# An antibody Fv against a YopX protein domain-containing protein

The target is an archaeal YopX protein domain-containing protein: MIEVYNDKDKLEGFIDGKQYLNKKQKKIGFIKKNKLKDKSGYTLLYFLDNGDIDGNEGGNLGYMENGNIYFSMDDHLIYEILKEKGEIYNSNGDKVLHLKGDFNSLEDLDYFGIVGQFLELFS

The starting Fv, numbered sequentially along each chain: VH: EVQLQQSGAELVKAGASVKLSCPASGLRSKLYYMHWVKQRPEQGLEWIGRILVGLNYAKFDPKFQGKATITADTSSNTAYLQLSSLTSEDTAVYYCAREANYAMGYWGQGTTLTVSS VL: DIQMTQSSSSFSVSLGDRVTITCKATEDISNKLAWYQQKPGSAPRLLISGASTLQTGVPSRFSGSGSGKDYTLSITSLQTEDVATYYCQQYYGNTLTFGGGTKLEIK

In silico complex, binder last:
């Protein structure tokens, strides 16, 4: 499993394949194909082949390009992902998550899942 | 089923501010656009702006910058429209609308704002 | 900003008519166009998105067409419940804009 740490170096959870777990190792969500899902299987977001991130009822909210996540409204950076370090930064340049474990094999879809499950995009 | 239950009618004096609310129910996702639309009496529809609710991040038609502020409370799934320095030109019905199918798919019933001298 | 023009502010129509409402954008909007119906005292209702995609629950007598700058809403066999004001709206730009509206009136 890959461990996920917050900006205070506290454990937030784990990544186990396409499943996402909280710090108590309880499932909080998963990815199935291109869909980000909560623990009950409700689809929250779509990750499209062109990198677009769409809402569950249709609406282009953002996109991923060169590992970074942007707002579609104005192309502003939401998150910067440094895959070689397993680190995720917000638009102010603050590190908000870092990974420990075998994260070098993670792809854009995996980071879409990390951002969607642990950063909540809503807080 | 998605429902947008807008706050009730407001009568406010010119020069004051008002904050209109749009609580949403029937939603499980916090990542969506909520739009605000103005309609003056006997007039057409005018887009004010939108907010990505989960990120509390809003953009506006440039003509509403300084007049309108759009915010959200993600824990309650409620969007807000604040209007400042009210004039008679702000007398209108204000709709919130949740984006679905890349357009304004769900609409609130509207809140009537009347600005008195 | 992209401006949307509906060339007619109103049409006088008869029940059973075929009605065509046009909408013109100031630039190519790549079919990112919606049509709304609004009856007096009510919120608008989405009829069509993507220029031609009919929304669930909208009668099949409504259709949308067009491309580039020029778009059309068609109603075949007009019914009494179709008497309303119709708005187009583009969502290609970051500033969304509505047309001025076209009101249908019974002759």
């Amino acid at each position: 499993m890959i461990e996920v740490y917050n900006d205070k170096d506290k454990l937030e959870g784990f990544i186990d394949g396409k499943q996402y777990l909280n710090k108590k190792q309880k499932k909080i969500g998963f990815i199935k194909k291109n869909k980000l899902k909560d623990k009950s299987g409700y689809t929250l977001l779509y990750f499209l082949d062109n990198g677009d991130i769409d809402g569950n009822e249709g609406g282009n909210l953002g996109y991923m390009e060169n590992g970074n996540i942007y707002f579609s409204m104005d192309d502003h950076l939401i998150y910067e992902i440094l895959k070689e370090k397993g680190e995720i930064y917000n638009s102010n340049g603050d590190k908000v998550l870092h990974l420990k474990g075998d994260f070098n094999s993670l792809e854009d879809l995996d980071y879409f899942g990390i951002v969607g499950q642990f950063l909540e995009l809503f807080s | 089923e998605v429902q947008l239950q807008q706050s009730g009618a407001e009568l406010v004096k010119a020069g004051a501010s008002v904050k209109l609310s749009c609580p949403a129910s029937g939603l499980r996702s916090k990542l969506y656009y909520m739009h605000w639309v103005k309609q003056r009496p006997e007039q057409g529809l005018e887009w004010i702006g939108r907010i990505l609710v989960g990120l509390n991040y809003a953009k506006f038609d440039p003509k509403f910058q300084g007049k309108a502020t759009i915010t959200a409370d993600t824990s309650s799934n409620t969007a807000y429209l604040q209007l400042s320095s009210l004039t008679s030109e702000d007398t209108a019905v204000y709709y919130c609308a949740r984006e679905a199918n890349y357009a304004m798919g769900y609409w609130g019933q509207g809140t009537t704002l009347t600005v008195s001298s | 900003d992209i401006q949307m023009t509906q060339s007619s502010s109103s049409f006088s129509v008869s029940l059973g008519d075929r009605v065509t409402i046009t909408c013109k954008a100031t630039e190519d909007i790549s079919n990112k166009l919606a049509w709304y119906q609004q009856k007096p005292g009510s919120a608008p209702r989405l009829l069509i998105s993507g220029a031609s995609t009919l929304q669930t629950g909208v009668p099949s007598r409504f259709s949308g067409s067009g491309s580039g700058k020029d778009y059309t809403l068609s109603i075949t066999s007009l019914q009494t419940e179709d008497v309303a004001t119709y708005y187009c709206q583009q969502y290609y730009g970051n500033t969304l804009t509505f047309g001025g509206g076209t009101k249908l009136e019974i002759k």

All structures and binding outcomes here are computational predictions, and none has been measured.

## CDR-H3 and CDR-L3

We begin with VH Y102I, in CDR-H3, which brings a large predicted loss. The tyrosine hydrogen-bonds to target D54 and lies against it, G58 and G59. With isoleucine, the complex cannot be modelled reliably. A flat ring probably suits the exposed backbone of those glycines, and isoleucine has neither ring nor hydroxyl.

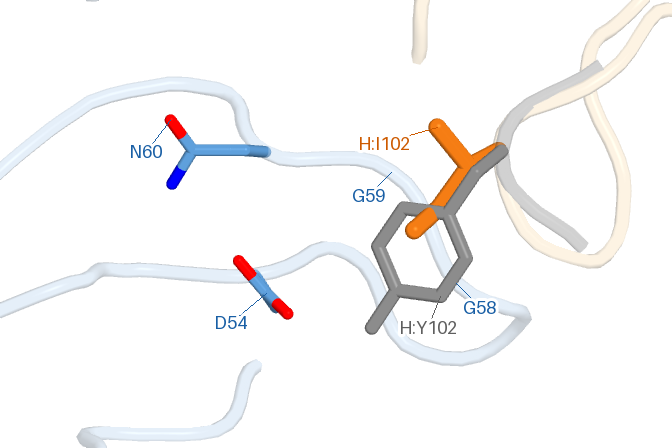
VH Y102I laid onto the earlier pose near target D54, G58, G59 and N60, with the old side chain gray, the new one orange and the target blue. Each close-up shows one of several predicted models, with close polar atoms joined by dashes; the text follows the consensus of the predictions, so the two can differ.

VL N94T, in CDR-L3, is predicted to bind much more tightly. Asparagine hydrogen-bonds to the backbone of target M73, whereas threonine only grazes that residue. VH R98 also loses its bond to target N56, so the contacts do not explain the gain. This mutant becomes the baseline, the best design so far, on which we build and compare.

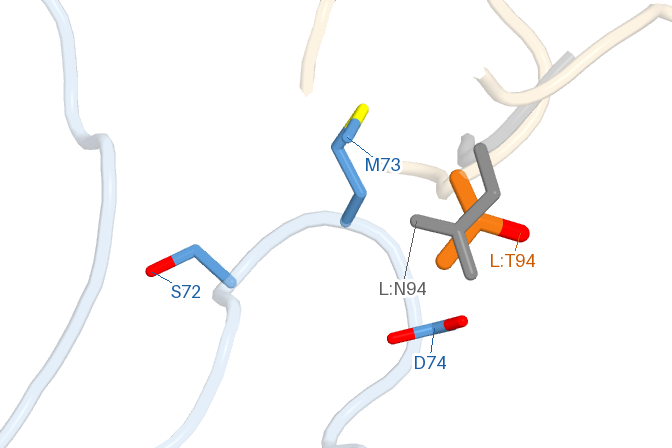
VL N94T beside target S72, M73 and D74.

## CDR-H1, CDR-H2 and their neighbours

Next we combine VH L31S in CDR-H1 with VH L52Y and Y57R in CDR-H2, and see a large predicted loss. Serine gives up leucine's contacts with target L45 and L61 but bonds to the F122 backbone, and the new tyrosine also reaches F122. Arginine forms a salt bridge with target D74 but leaves M73. The new polar bonds may not repay the lost hydrophobic contact, though we cannot separate the changes.

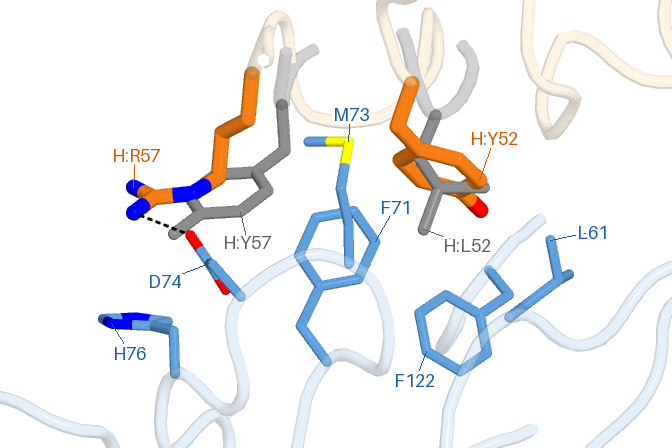
VH Y57R and L52Y among target L61, F71, M73, D74, H76 and F122.

Together, VH R28F and Y33H in CDR-H1 and VH Y106V in CDR-H3 are expected to hurt. Phenylalanine stays against target Y42 but cannot make arginine's salt bridge to D38 or hydrogen bond to S40. Histidine keeps target L61 but loses N60 and M73, and valine lets go of target E57. All three positions shed polar bonds, and any could contribute.

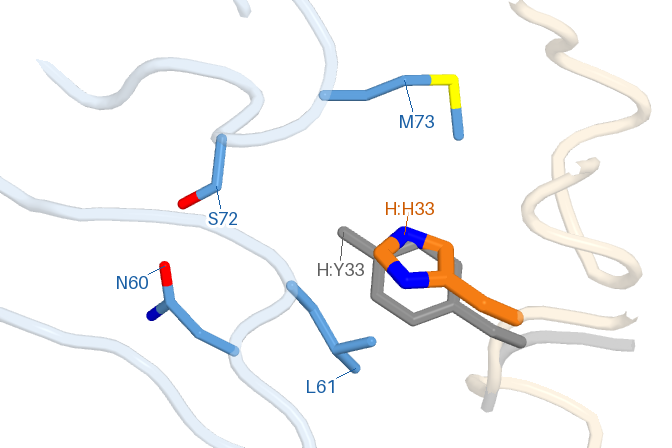
VH Y33H near target N60, L61, S72 and M73.

With VH G54P, in CDR-H2, binding is predicted to be much weaker. Neither residue touches the target steadily, but nearby VH L52 loses target L61. Proline restricts the backbone, so it may deny this loop a shape that glycine allows.

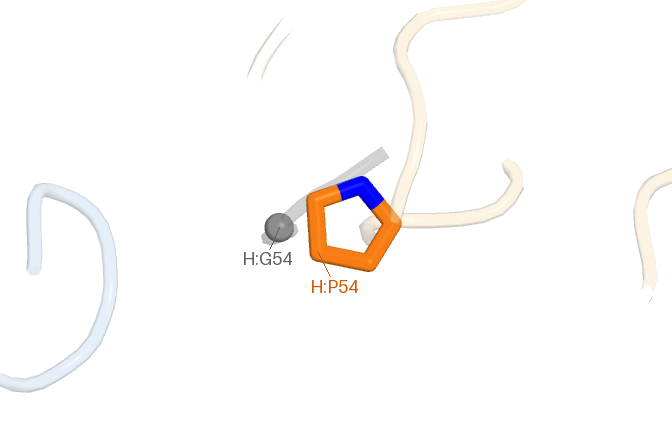
VH G54P, with no target residue close enough to draw.

VH L52I gives a predicted loss. Isoleucine keeps leucine's contacts with target L61 and F71 and adds M73, while VH Y106 loses its hydrogen bond to target E57. The local contacts offer little explanation, though branching closer to the backbone may shift the fit.

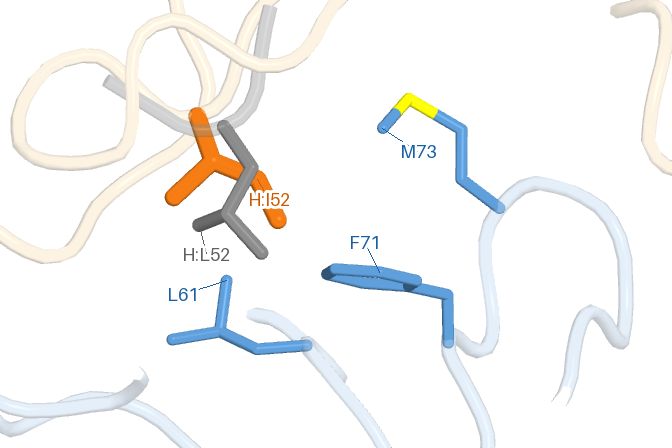
VH L52I against target L61, F71 and M73.

Now take VH L55F in CDR-H2 with VL G93S and T95L in CDR-L3, a combination expected to help. Leucine touches target F71 and L121; phenylalanine keeps F71 and trades L121 for I78 and Y79, a hydrophobic patch well suited to a ring. Neither VL position makes steady contact before or after. Elsewhere, VH K59 gains a salt bridge to target D74, VH R98 regains target N56, and VL T94 settles against target M73. We cannot credit any one change, and all three enter the baseline.

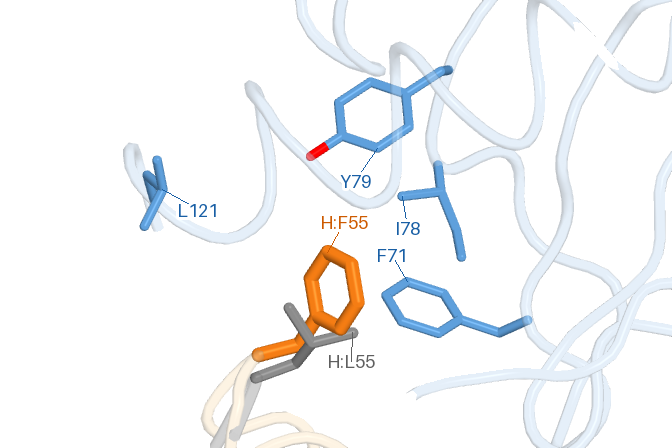
VH L55F with target F71, I78, Y79 and L121.

## Around target F71 and D54

A mutant with VH F55L, Y57F and Y102W is predicted to bind far more weakly. Leucine leaves target F71, I78 and Y79 for L121. Phenylalanine, lacking the hydroxyl, drops the hydrogen bonds to target D74 and H76. Tryptophan still covers the target's glycines and reaches N60, but makes no bond to D54. Keeping rings at VH 57 and 102 seems insufficient, although the change at VH 55 clouds that reading.

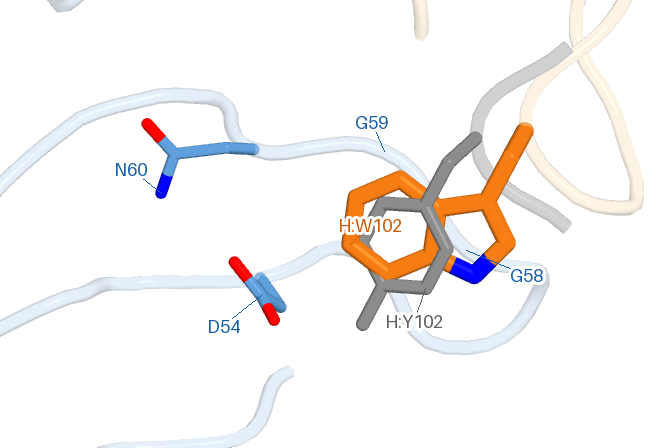
VH Y102W over target D54, G58, G59 and N60.

For VH L52E, F55E and Y102L together, the predicted loss is large. No dependable complex emerges, so we reason from the old contacts. The glutamates would put charge against the hydrophobic surface around target F71, and leucine cannot hydrogen-bond to target D54.

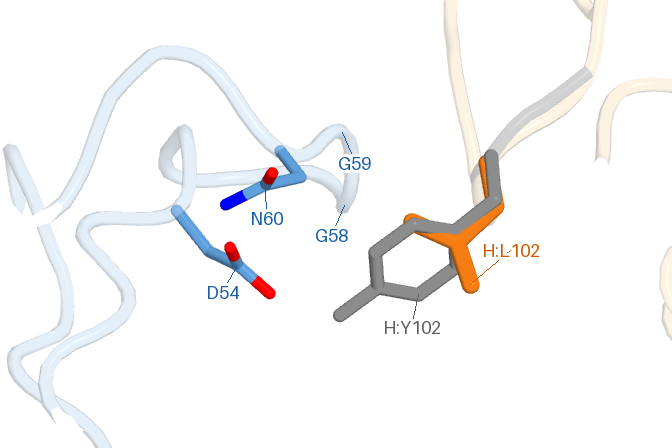
VH Y102L laid onto the earlier pose near target D54, G58, G59 and N60.

VH R50L, in CDR-H2, is expected to hurt a great deal. Both side chains touch target M73, but the surroundings shift: VH F55 loses target F71, VH Y57 loses target M73 and its bond to H76, and CDR-H1 picks up contacts with target L121 and F122. Arginine may therefore help hold its neighbours in position.

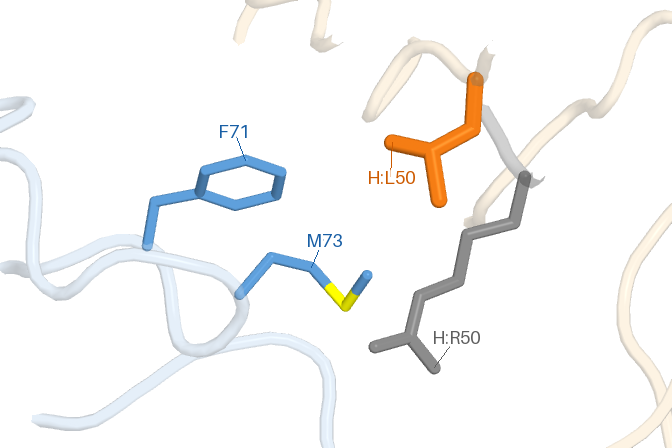
VH R50L beside target F71 and M73.

Combining VH S29F in CDR-H1 with VH F55W and Y57M produces a large predicted loss. Serine brushes target L44 and N56, while phenylalanine finds no steady partner. Tryptophan keeps target I78 but exchanges F71 and Y79 for L121 and F122. Methionine loses target M73 and both of tyrosine's hydrogen bonds. The CDR-H2 changes plausibly loosen the hold on this region, but neither is tested alone.

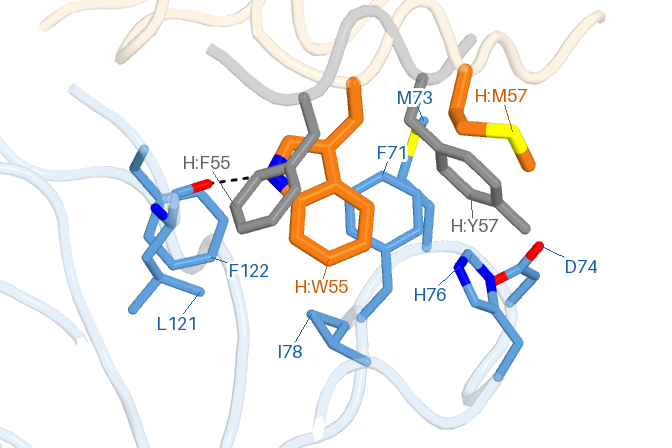
VH F55W and Y57M among target F71, M73, D74, H76, I78, L121 and F122.

## Around target M73 and L61

The reversion VL T94N leaves predicted binding about the same. Asparagine touches target M73, as threonine does, and adds hydrogen bonds to the S72 and M73 backbone. Threonine's earlier advantage thus seems to depend on its surroundings, which now include new residues on both sides. The baseline keeps threonine.

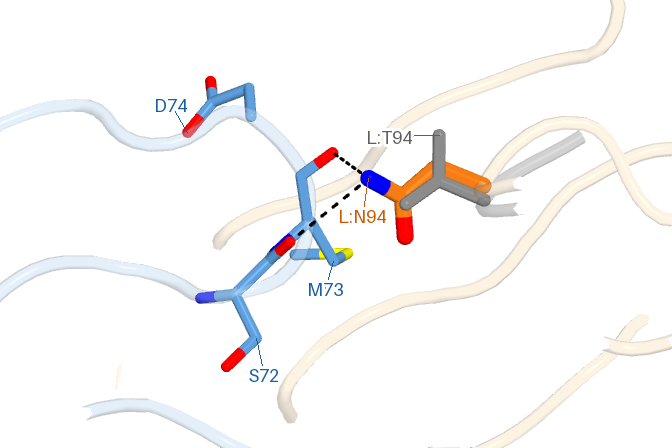
VL T94N beside target S72, M73 and D74.

VH R28K, Y33F and Y102L together are predicted to weaken binding greatly. The model cannot place this mutant reliably. Lysine keeps the positive charge, but the other changes remove the hydroxyls that bond to the target N60 backbone and D54. Those are plausible causes, with no way to divide the blame.

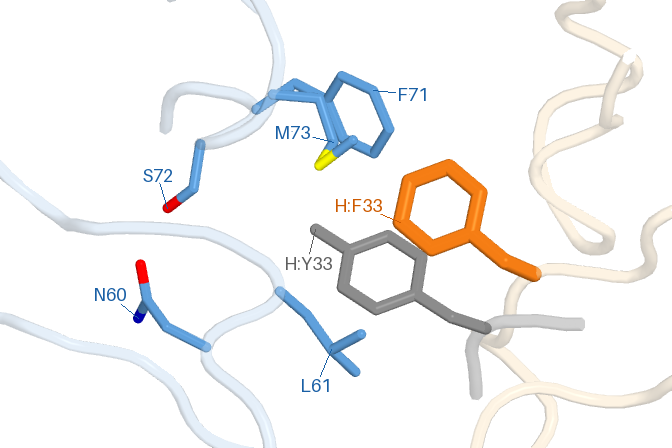
VH Y33F near target N60, L61, F71, S72 and M73.

From VH L31V we get a predicted loss. Leucine reaches target L45, whereas the shorter valine touches F122 instead. VH R28, L52 and F55 also lose contacts with target S40, L61 and I78, respectively. Leucine's reach may help seat both loops.

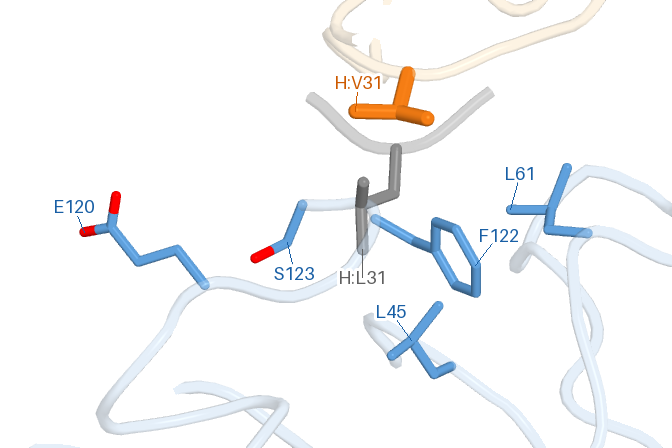
VH L31V with target L45, L61, E120, F122 and S123.

VH Y33I is predicted to bind much more weakly. Tyrosine spans target N60, L61 and M73 and hydrogen-bonds to the N60 backbone; isoleucine keeps only L61. Histidine showed the same retreat, which suggests that this site needs tyrosine's length and hydroxyl.

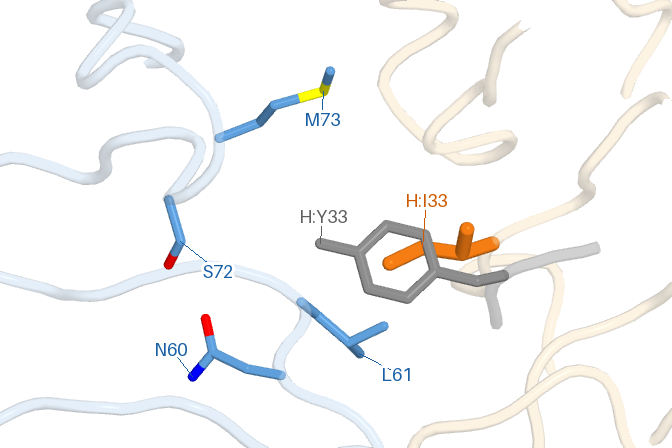
VH Y33I near target N60, L61, S72 and M73.

Changing VH Y32N in CDR-H1 along with VH Y57Q and Y102F brings a large predicted loss. The complex is too uncertain to read new contacts. VH Y32 only skims target L61, but the other changes remove a ring that lies against target F71 and M73 and the hydroxyl that bonds to D54. Those seem the likelier causes.

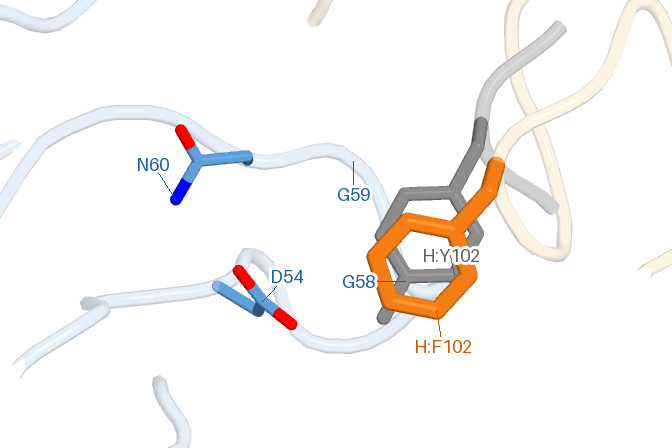
VH Y102F near target D54, G58, G59 and N60.

## The whole interface

The best design carries VH L55F and VL G93S, N94T and T95L. It has a confidently modelled interface and is predicted to bind much more tightly than the starting Fv.

Its sequence is: VH: EVQLQQSGAELVKAGASVKLSCPASGLRSKLYYMHWVKQRPEQGLEWIGRILVGFNYAKFDPKFQGKATITADTSSNTAYLQLSSLTSEDTAVYYCAREANYAMGYWGQGTTLTVSS VL: DIQMTQSSSSFSVSLGDRVTITCKATEDISNKLAWYQQKPGSAPRLLISGASTLQTGVPSRFSGSGSGKDYTLSITSLQTEDVATYYCQQYYSTLLTFGGGTKLEIK

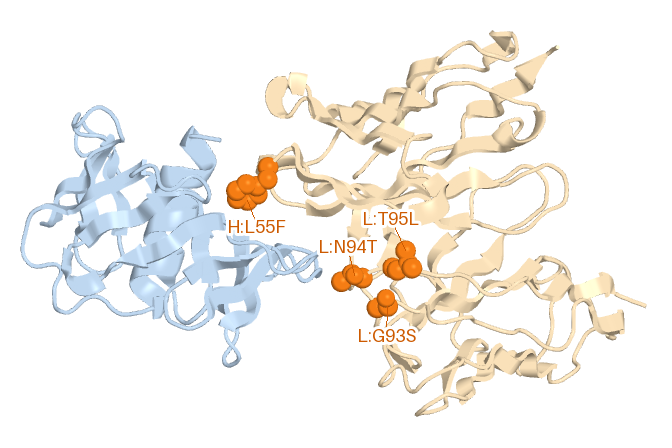
The final complex, with the target pale blue, the Fv pale orange and side chains that differ from the start as orange spheres.

So what does this target want? The predictions favor tyrosines that pair surface contact with hydrogen bonds: VH Y102 at target D54 and the glycines, VH Y33 at target N60, L61 and M73, and VH Y57 at target F71, M73, D74 and H76. Single changes support the first two, while the third rests on combined mutants.

On the hydrophobic surface, they favor VH L31 against target L45, VH L52 against target L61 and F71, and, less certainly, VH F55 against target F71, I78 and Y79. They also favor keeping VH R50 and G54, probably for loop positioning. VH R28 and K59 supply positive charges for target D38 and D74, and VH Y106 bonds to target E57, though none is tested alone. In the final setting, VL 94 accepts threonine or asparagine.

The predictions argue against stripping the key tyrosines of their rings or hydroxyls, swapping the leucines at VH 31 and 52 for beta-branched residues, putting proline at VH 54 and, more tentatively, placing acidic side chains against the target's hydrophobic patch.